# Design review: a minibinder for 5-formyltetrahydrofolate cyclo-ligase

Target, the cyclo-ligase from Acaricomes phytoseiuli: MAGTAEIAAAKSSLRQTIRKRRAGLSTEALRQSAADLRSTGAPVHEQLSPGSIIAAYLPFGSEPPVLPLLSELASDHSVFVPVCLPGRVMNWVLWEPGAELLPGPLPGLMEPSGERHSSRMMADAAVIFIPALAVSRDGSRLGQGGGYYDRFLAELSRGPLRCAVVFDEEVLPAGAIPTDSRDQAVEHVLCPGFTASLGSAGTPGDID

Starting binder, 65 residues: MEENMEKLFDFEAELAKKGKDDLFWDVLMEFMGGEYYMPNILDYFIRAASSEEVDEFIRIVLEKA

Predicted structure:
């Protein structure tokens, strides 16, 4: 119990630090990062068989701006984006560039109008692009705090490539992210500056 | 936006110290209308909400705590 609360507080402190840094990013820096992510995402794109299913996200605010990369992926793959529901449930909607978007329940935000699929469909994804605030070299991921992706990933087979998307400075040394038994690891990182495989989070030490 | 950001970060951090951070996120989801197309609902709330809405959100969380 006390260990769980201490881990949550440490995660919250790290999240605040990263969110404050991201809040200071200029529009120009985000625009450049979008172009850079398109470029560093190309090796992942090139390895996919045509017609692959891709789980991704629609970036908002100062999140890593993957939209140009997603537009290129959508030319020969099926790109799905999540709808987050109460109870940490995620459904998935096919996204196409230029597809009709409708006003959603959130003011000033548009949403895809397509059919919603359960998370079980993402077991067939070739890659899952996972938004995160940070990732460490050991594959640990620091998410937004709502637990949506940890729940989604825990219920999903390990077949899809789990690729966290962060900014370059958010790739941290092994051991830098506090973790507990509910946290789900990732295998790959995509940044504006580079892409790389991450170390194994499933080492015997994880049992401790 | 900066004032709302600090207030919400401080509040979430205090709840996390008490092991009640799940309550923060559950209430935020309901306060924002029950569903959304992005995983970063907190960043959206910080950018979109008035200070009155932030204060009301905090009051609702404290009532349920």
């Amino acid at each position: 119990m006390a260990g769980t609360a201490e881990i949550a507080a440490a995660k919250s402190s790290l999240r605040q630090t990263i969110r404050k840094r991201r809040a200071g990013l200029s529009t120009e820096a985000l625009r450049q990062s979008a172009a850079d992510l398109r470029s560093t995402g190309a090796p992942v794109h090139e390895q996919l068989s045509p017609g692959s299913i891709i789980a991704a996200y629609l970036p908002f605010g100062s999140e890593p701006p993957v939209l140009p990369l997603l537009s290129e992926l959508a030319s020969d793959h099926s790109v799905f984006v999540p709808v987050c529901l109460p109870g940490r449930v995620m459904n998935w909607v096919l996204w196409e560039p230029g597809a009709e978007l409708l006003p959603g329940p959130l003011p000033g935000l548009m949403e895809p109008s397509g059919e919603r699929h359960s998370s079980r469909m993402m077991a067939d994804a070739a890659v899952i692009f996972i938004p995160a605030l940070a990732v460490s070299r050991d594959g640990s991921r620091l998410g937004q705090g709502g637990g949506y992706y940890d729940r989604f990933l825990a219920e999903l087979s390990r077949g899809p490539l789990r690729c966290a998307v962060v900014f370059d400075e958010e790739v941290l040394p092994a051991g830098a992210i506090p973790t507990d038994s509910r946290d789900q690891a990732v295998e790959h990182v995509l940044c504006p500056g580079f892409t790389a495989s991450l170390g194994s989070a499933g080492t015997p030490g994880d049992i401790d | 936006m900066e004032e709302n950001m600090e207030k919400l970060f401080d509040f979430e951090a205090e709840l996390a110290k008490k092991g009640k951070d799940d309550l923060f996120w559950d209430v935020l989801m309901e306060f924002m209308g029950g569903e959304y197309y992005m995983p970063n609902i907190l960043d959206y709330f910080i950018r979109a909400a008035s200070s009155e809405e932030v204060d009301e959100f905090i009051r609702i969380v404290l009532e349920k705590a």

The site includes a target helix bearing S12, Q16, R19 and K20, a strand at C84–P86 with R88 just beyond it, and loops around F60, L106 and G145. Binder helix 1 lies against the target helix, helix 2 reaches the strand and G145, and helix 3 covers F60. The binder's loop, around positions 35–40, joins helices 2 and 3.

Nothing here has been assayed; the structures and the effects on binding are all model predictions. Each trial is made from and compared with the reference, the best design so far.

## 1. D22→K + M29→F

Upon D22→K + M29→F, the complex is predicted to form far less readily. Binder D22 forms a salt bridge with target R88, whereas K22 finds no lasting partner. Binder F29 rests on R88 instead of the target strand that M29 covers. The binder shifts, and its Y36 loses a backbone hydrogen bond to target C84. Charge reversal near R88 may contribute, but neither replacement is isolated.

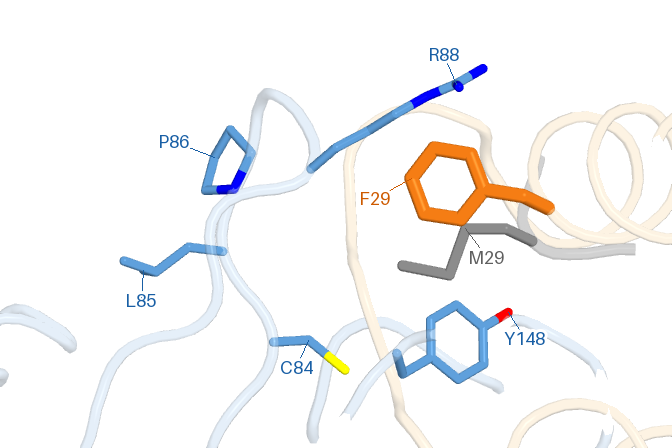
M29→F with the old side chain in gray, the new in orange, and target C84, L85, P86, R88 and Y148 in blue. Only one of the repeated predictions is pictured each time, with dashes for its possible hydrogen bonds; the text counts only contacts that most of the models share.

## 2. W25→F + Y37→E

If W25→F + Y37→E is engineered into this binder, the target is expected to find it a looser partner. Binder W25 lies along target Q144–G146 and hydrogen-bonds to the G145 backbone. Phenylalanine lacks the indole NH and keeps only the packing on G145. Binder E37 trades the tyrosine's contacts around target V83 and E111 for hydrogen bonds to G87, R88 and Y148, while binder D22 loses its salt bridge. The gains apparently fall short of the losses.

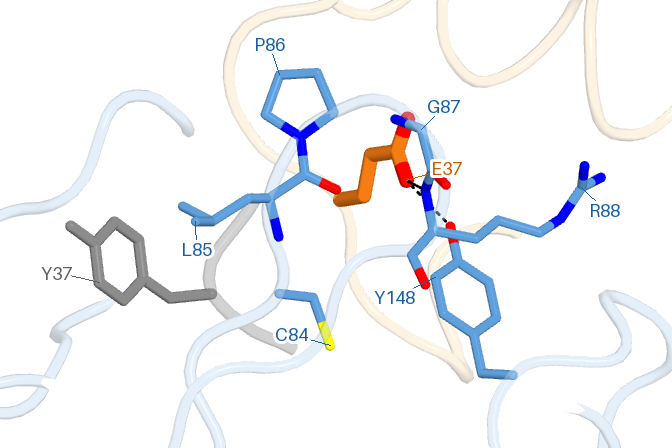
Y37→E near target L85–R88 and Y148, with the old binder laid onto the new pose.

## 3. D21→F + E35→N

Under D21→F + E35→N, the predicted affinity moves downward. Binder D21 hardly meets the target, while F21 reaches target G145. Binder N35 stays against target L85 but lacks the charge for E35's salt bridge to target R116, and binder M29 slips off target C84. These losses may outweigh the new aromatic contact.

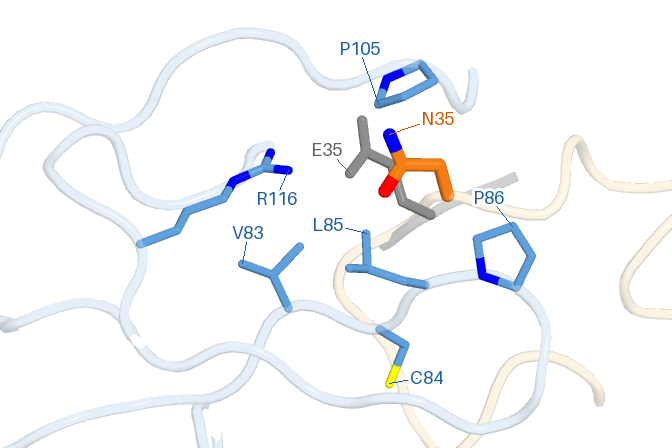
E35→N with target V83–P86 and R116.

## 4. E6→D + D22→N

Following E6→D + D22→N, the binder is predicted to hold the target about as tightly as the reference, which stays in place. Binder D6, though shorter, keeps the salt bridge to target K20. Binder N22 meets target R88 with a hydrogen bond in place of a salt bridge, suggesting that a neutral polar group can serve there.

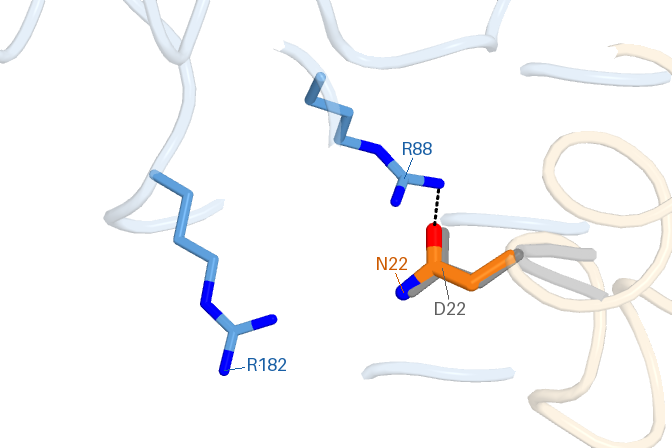
D22→N with target R88 and R182.

## 5. D22→S + Y36→R

D22→S + Y36→R is expected to leave binding about as it is, and is not carried forward. Binder S22 only grazes target R88. Binder R36 brushes target V83 and C84, giving up the tyrosine's packing on C84 and L106 and its backbone bond to C84. The contacts do not explain why these losses cost so little.

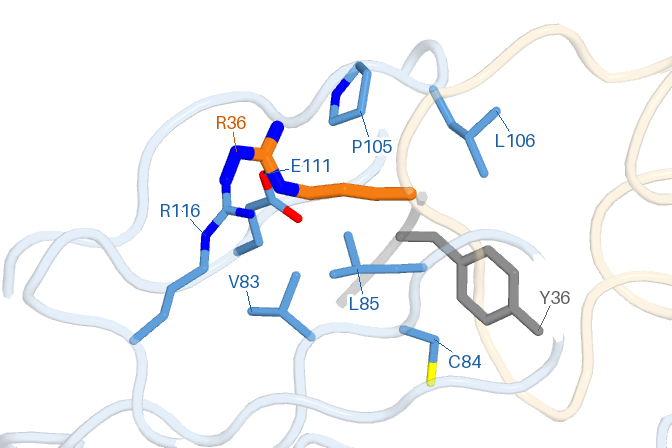
Y36→R with target V83, C84 and L106.

## 6. D43→F + R47→E

Upon D43→F + R47→E, the modelled complex forms less readily. Binder F43 keeps the contact with target F60 and adds R19. Binder E47 also touches F60, but loses the arginine's packing on target G61 and hydrogen bond to S62. Binder Y44 leaves target L106 as well, so helix 3 may be less well seated.

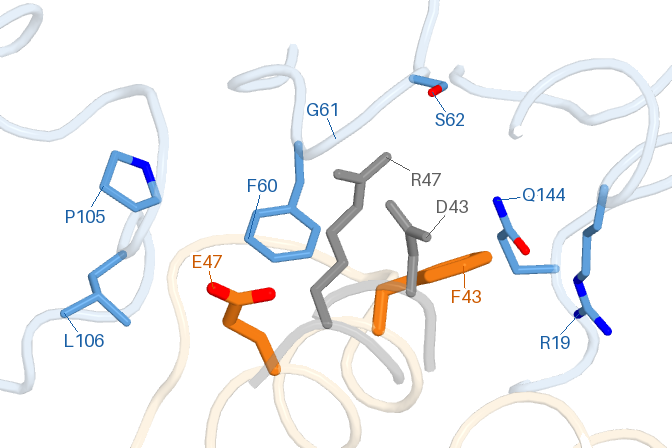
D43→F + R47→E with target R19, F60, G61 and S62.

## 7. A16→G + D43→R

If A16→G + D43→R is built in, the target is predicted to find the binder a far looser partner. Binder G16 exchanges alanine's packing on target A8 for a backbone hydrogen bond with A9, and binder F9 loses target Q16 and K20. Binder R43 remains on target F60. Glycine may destabilize helix 1, and arginine may sit poorly near target R19, but the trial cannot separate these effects.

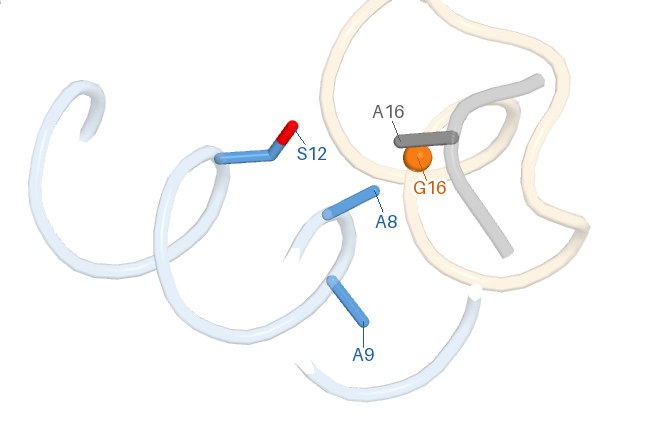
A16→G with target A8, A9 and S12.

## 8. E12→W + R47→G

Under E12→W + R47→G, the computed affinity falls. Binder W12 lies against target R15 and G145, at the price of the glutamate's hydrogen bond to S12. Binder G47 has no side chain to replace the arginine's hold on target F60–S62. Both trials that remove R47 fare worse, which hints at its value, though each includes another replacement.

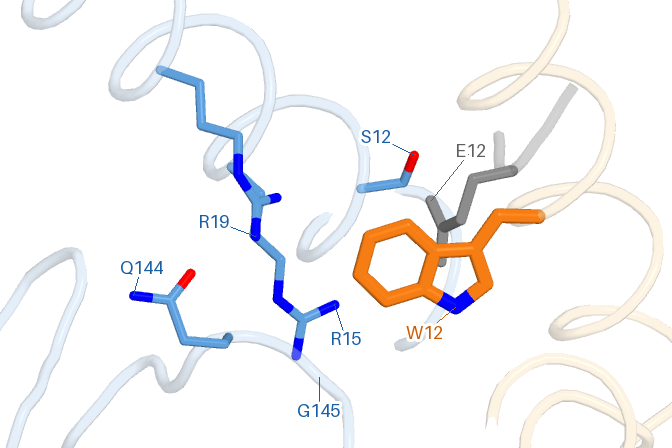
E12→W with target S12, R15 and G145.

## 9. M29→R + D43→Q

Following M29→R + D43→Q, the binder is predicted to bind less tightly. Binder R29 leaves the nonpolar side chains of the target strand for R88, Y148 and a hydrogen bond to the G146 backbone. This brings like charges together, and binder D22 loses its salt bridge to R88, so repulsion is a plausible cost. Binder Q43 keeps target F60, but neighboring Y44 loses its contacts with target L106 and P107.

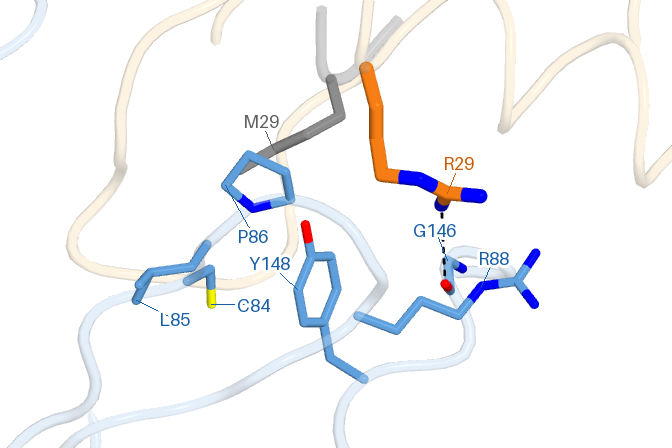
M29→R with target C84–P86, R88, G146 and Y148.

## 10. F9→L + Y44→R

F9→L + Y44→R is expected to improve binding, and this design becomes the reference. Binder L9 still fits against target Q16 and R19, though no longer K20. Binder R44 gives up target L106 and P107 but keeps F60 and L109, adding a hydrogen bond to the M110 backbone and a salt bridge to E111. Arginine may suit this spot because its long stem can pack while its tip makes polar bonds. Binder D43 also gains a salt bridge to target R19, another possible source of the improvement.

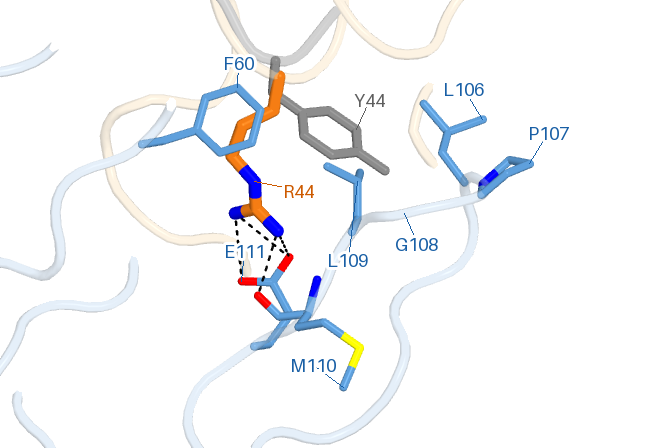
Y44→R with target F60 and L106–E111.

## 11. M29→F + A48→F

Upon M29→F + A48→F, the complex is predicted to form more readily, and both replacements join the reference. Binder M29, by now against target C84 and Y148, gives way to a ring covering C84–P86. Binder A48 scarcely reaches target P107, whereas F48 spans F60, G108 and L109, plausibly burying more nonpolar surface. M29→F also appears in the large predicted loss of trial 1, so it carries no guarantee of its own.

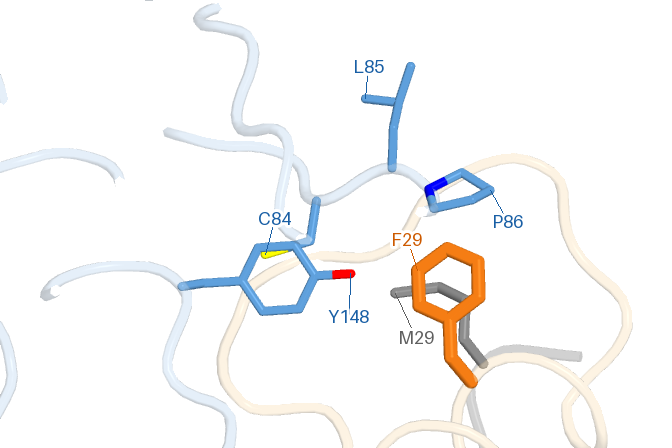
M29→F with target C84, L85, P86 and Y148.

## 12. L9→I + D10→K

If L9→I + D10→K is introduced, the target is expected to find the binder a much looser partner. Binder I9 still touches target Q16 but loses R19 and the backbone hydrogen bond to Q16. Binder K10 loses the aspartate's faint contact with Q16, and farther away binder R44 parts from target E111. Branching close to the backbone may fit poorly at position 9, and lysine adds positive charge near a basic target helix.

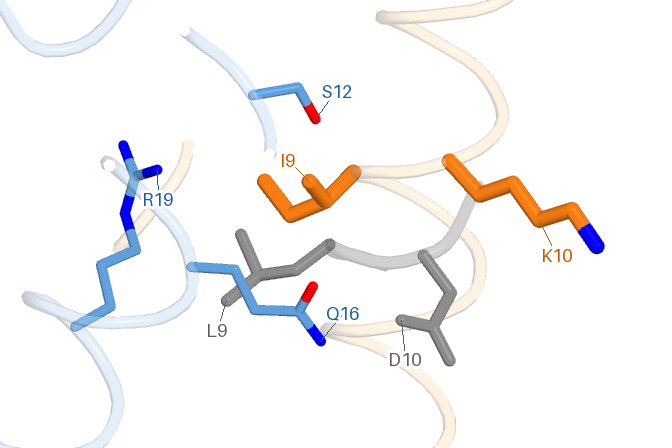
L9→I + D10→K with target S12, Q16 and R19.

## 13. F29→L + F48→T

Under F29→L + F48→T, the modelled affinity moves downward. Binder L29 keeps target L85 and P86 but loses C84. The small, polar binder T48 makes no stable contact with the target F60 patch, and binder R44 again loses target E111. The result is consistent with a benefit from aromatic bulk at one or both positions.

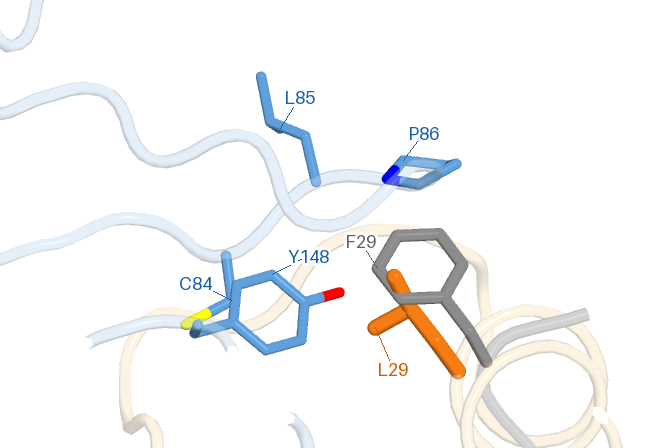
F29→L with target C84, L85 and P86.

## 14. Y37→E + M38→D

Following Y37→E + M38→D, the binder is predicted to bind more tightly, and it becomes the reference. The pose shifts. Binder E37 leaves the tyrosine's partners, target C84, P105 and E111, to lie against Y148 and form salt bridges with R88 and R151. Binder residue 38 moves from target L58, E111 and P112 to C84 and L106.

Binder E35 now pairs its backbone with that of target G87 and R88, while binder D26 loses its salt bridge to R88. Charge pairing may explain the gain, but Y37→E makes no such salt bridges in trial 2, so the surrounding sequence appears to matter.

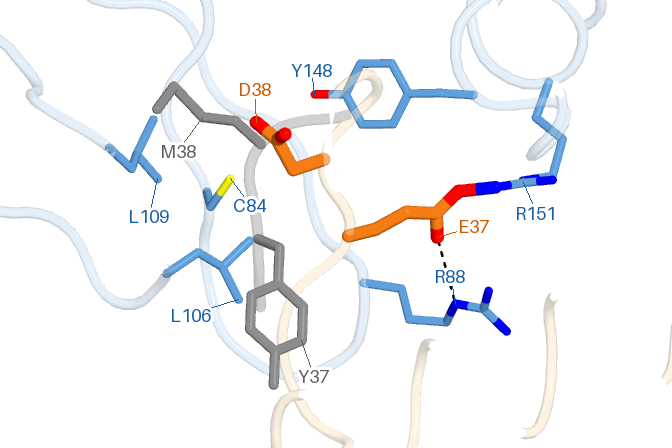
Y37→E + M38→D near target C84, R88, L106, Y148 and R151, with the old binder laid onto the new pose.

## 15. E35→M + L42→A

E35→M + L42→A is expected to weaken binding greatly. Binder M35 rests on target P86, without the backbone hydrogen bonds to G87 and R88. Methionine has the same backbone groups as glutamate, so their loss suggests a repositioned loop. Binder A42 gives up only a glancing contact with target R19, although removing leucine could also disturb the binder's own packing.

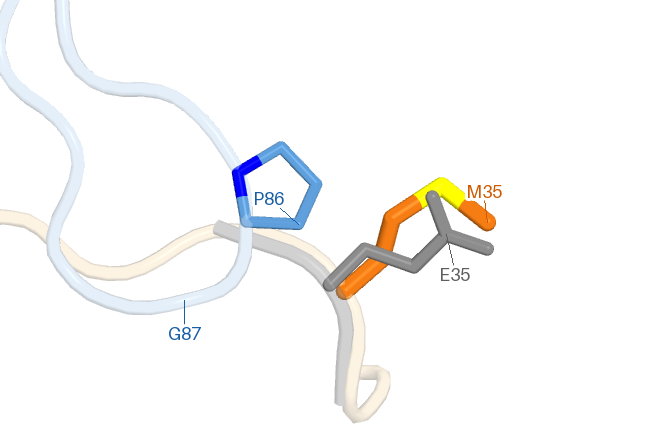
E35→M with target P86 and G87.

## 16. E6→R + L9→V

Upon E6→R + L9→V, the complex is computed to form less readily. Binder R6 loses the glutamate's marginal contacts with target Q16 and K20. Binder V9 keeps target Q16 but loses R19. As in trial 12, a β-branched residue at position 9 arrives with added positive charge, and either could be responsible.

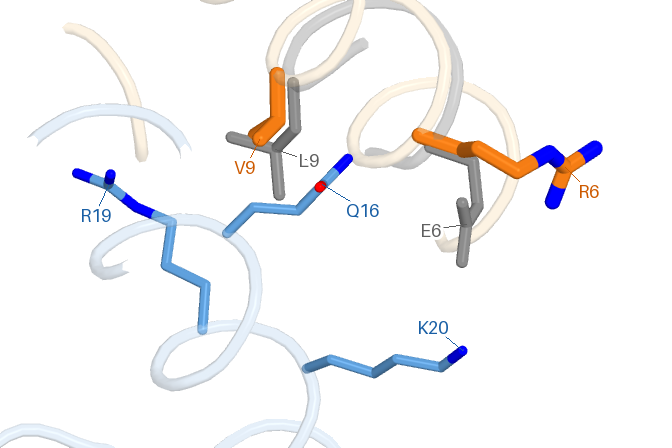
E6→R + L9→V with target Q16, R19 and K20.

## The resulting design and what the target favors

The best design comes from trial 14 and carries F9→L + M29→F + Y37→E + M38→D + Y44→R + A48→F. It is predicted to bind far better than the starting design, with a confidently modelled interface.

Final binder: MEENMEKLLDFEAELAKKGKDDLFWDVLFEFMGGEYEDPNILDRFIRFASSEEVDEFIRIVLEKA

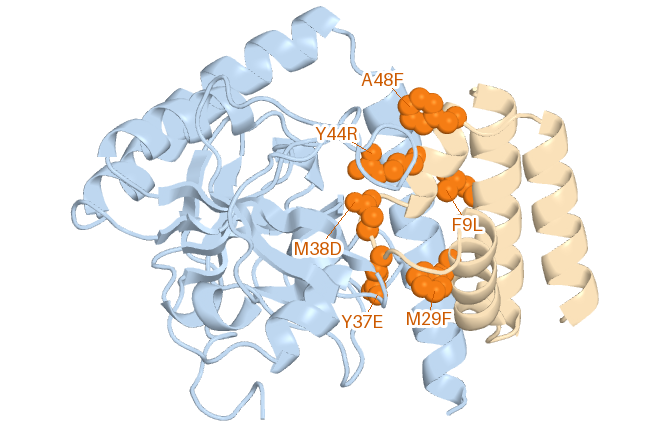
The final complex, with the target pale blue, the binder pale orange and side chains that differ from the start as orange spheres.

Since every trial pairs two replacements, preferences at single positions are inferences. On binder helix 1, the predictions favor leucine at 9 against target Q16 and R19, acidic hydrogen-bond partners at 10 and 12, and alanine at 16. On helix 2, they favor tryptophan at 25 for the target G145 backbone and a large nonpolar residue at 29, which ends up against target R88.

In the binder loop, the favored arrangement has the E35 backbone paired with target G87 and R88, and Y36 across the target strand. Acids at 37 and 38 go together, with E37 engaging target R88 and R151. Helix 3 surrounds target F60 with an acid at 43 that pairs with target R19, an aromatic ring at 48, and arginine at 44, which in the final pose bonds to the backbone of target P107 and G108 rather than to E111.

The predictions disfavor designs that add positive charge at binder positions 6, 10, 22, 29 or 43, put a β-branched residue at 9, or introduce glycine into the helices. They also argue for caution in replacing E35 or shrinking the aromatic side chains at 25, 29 and 48.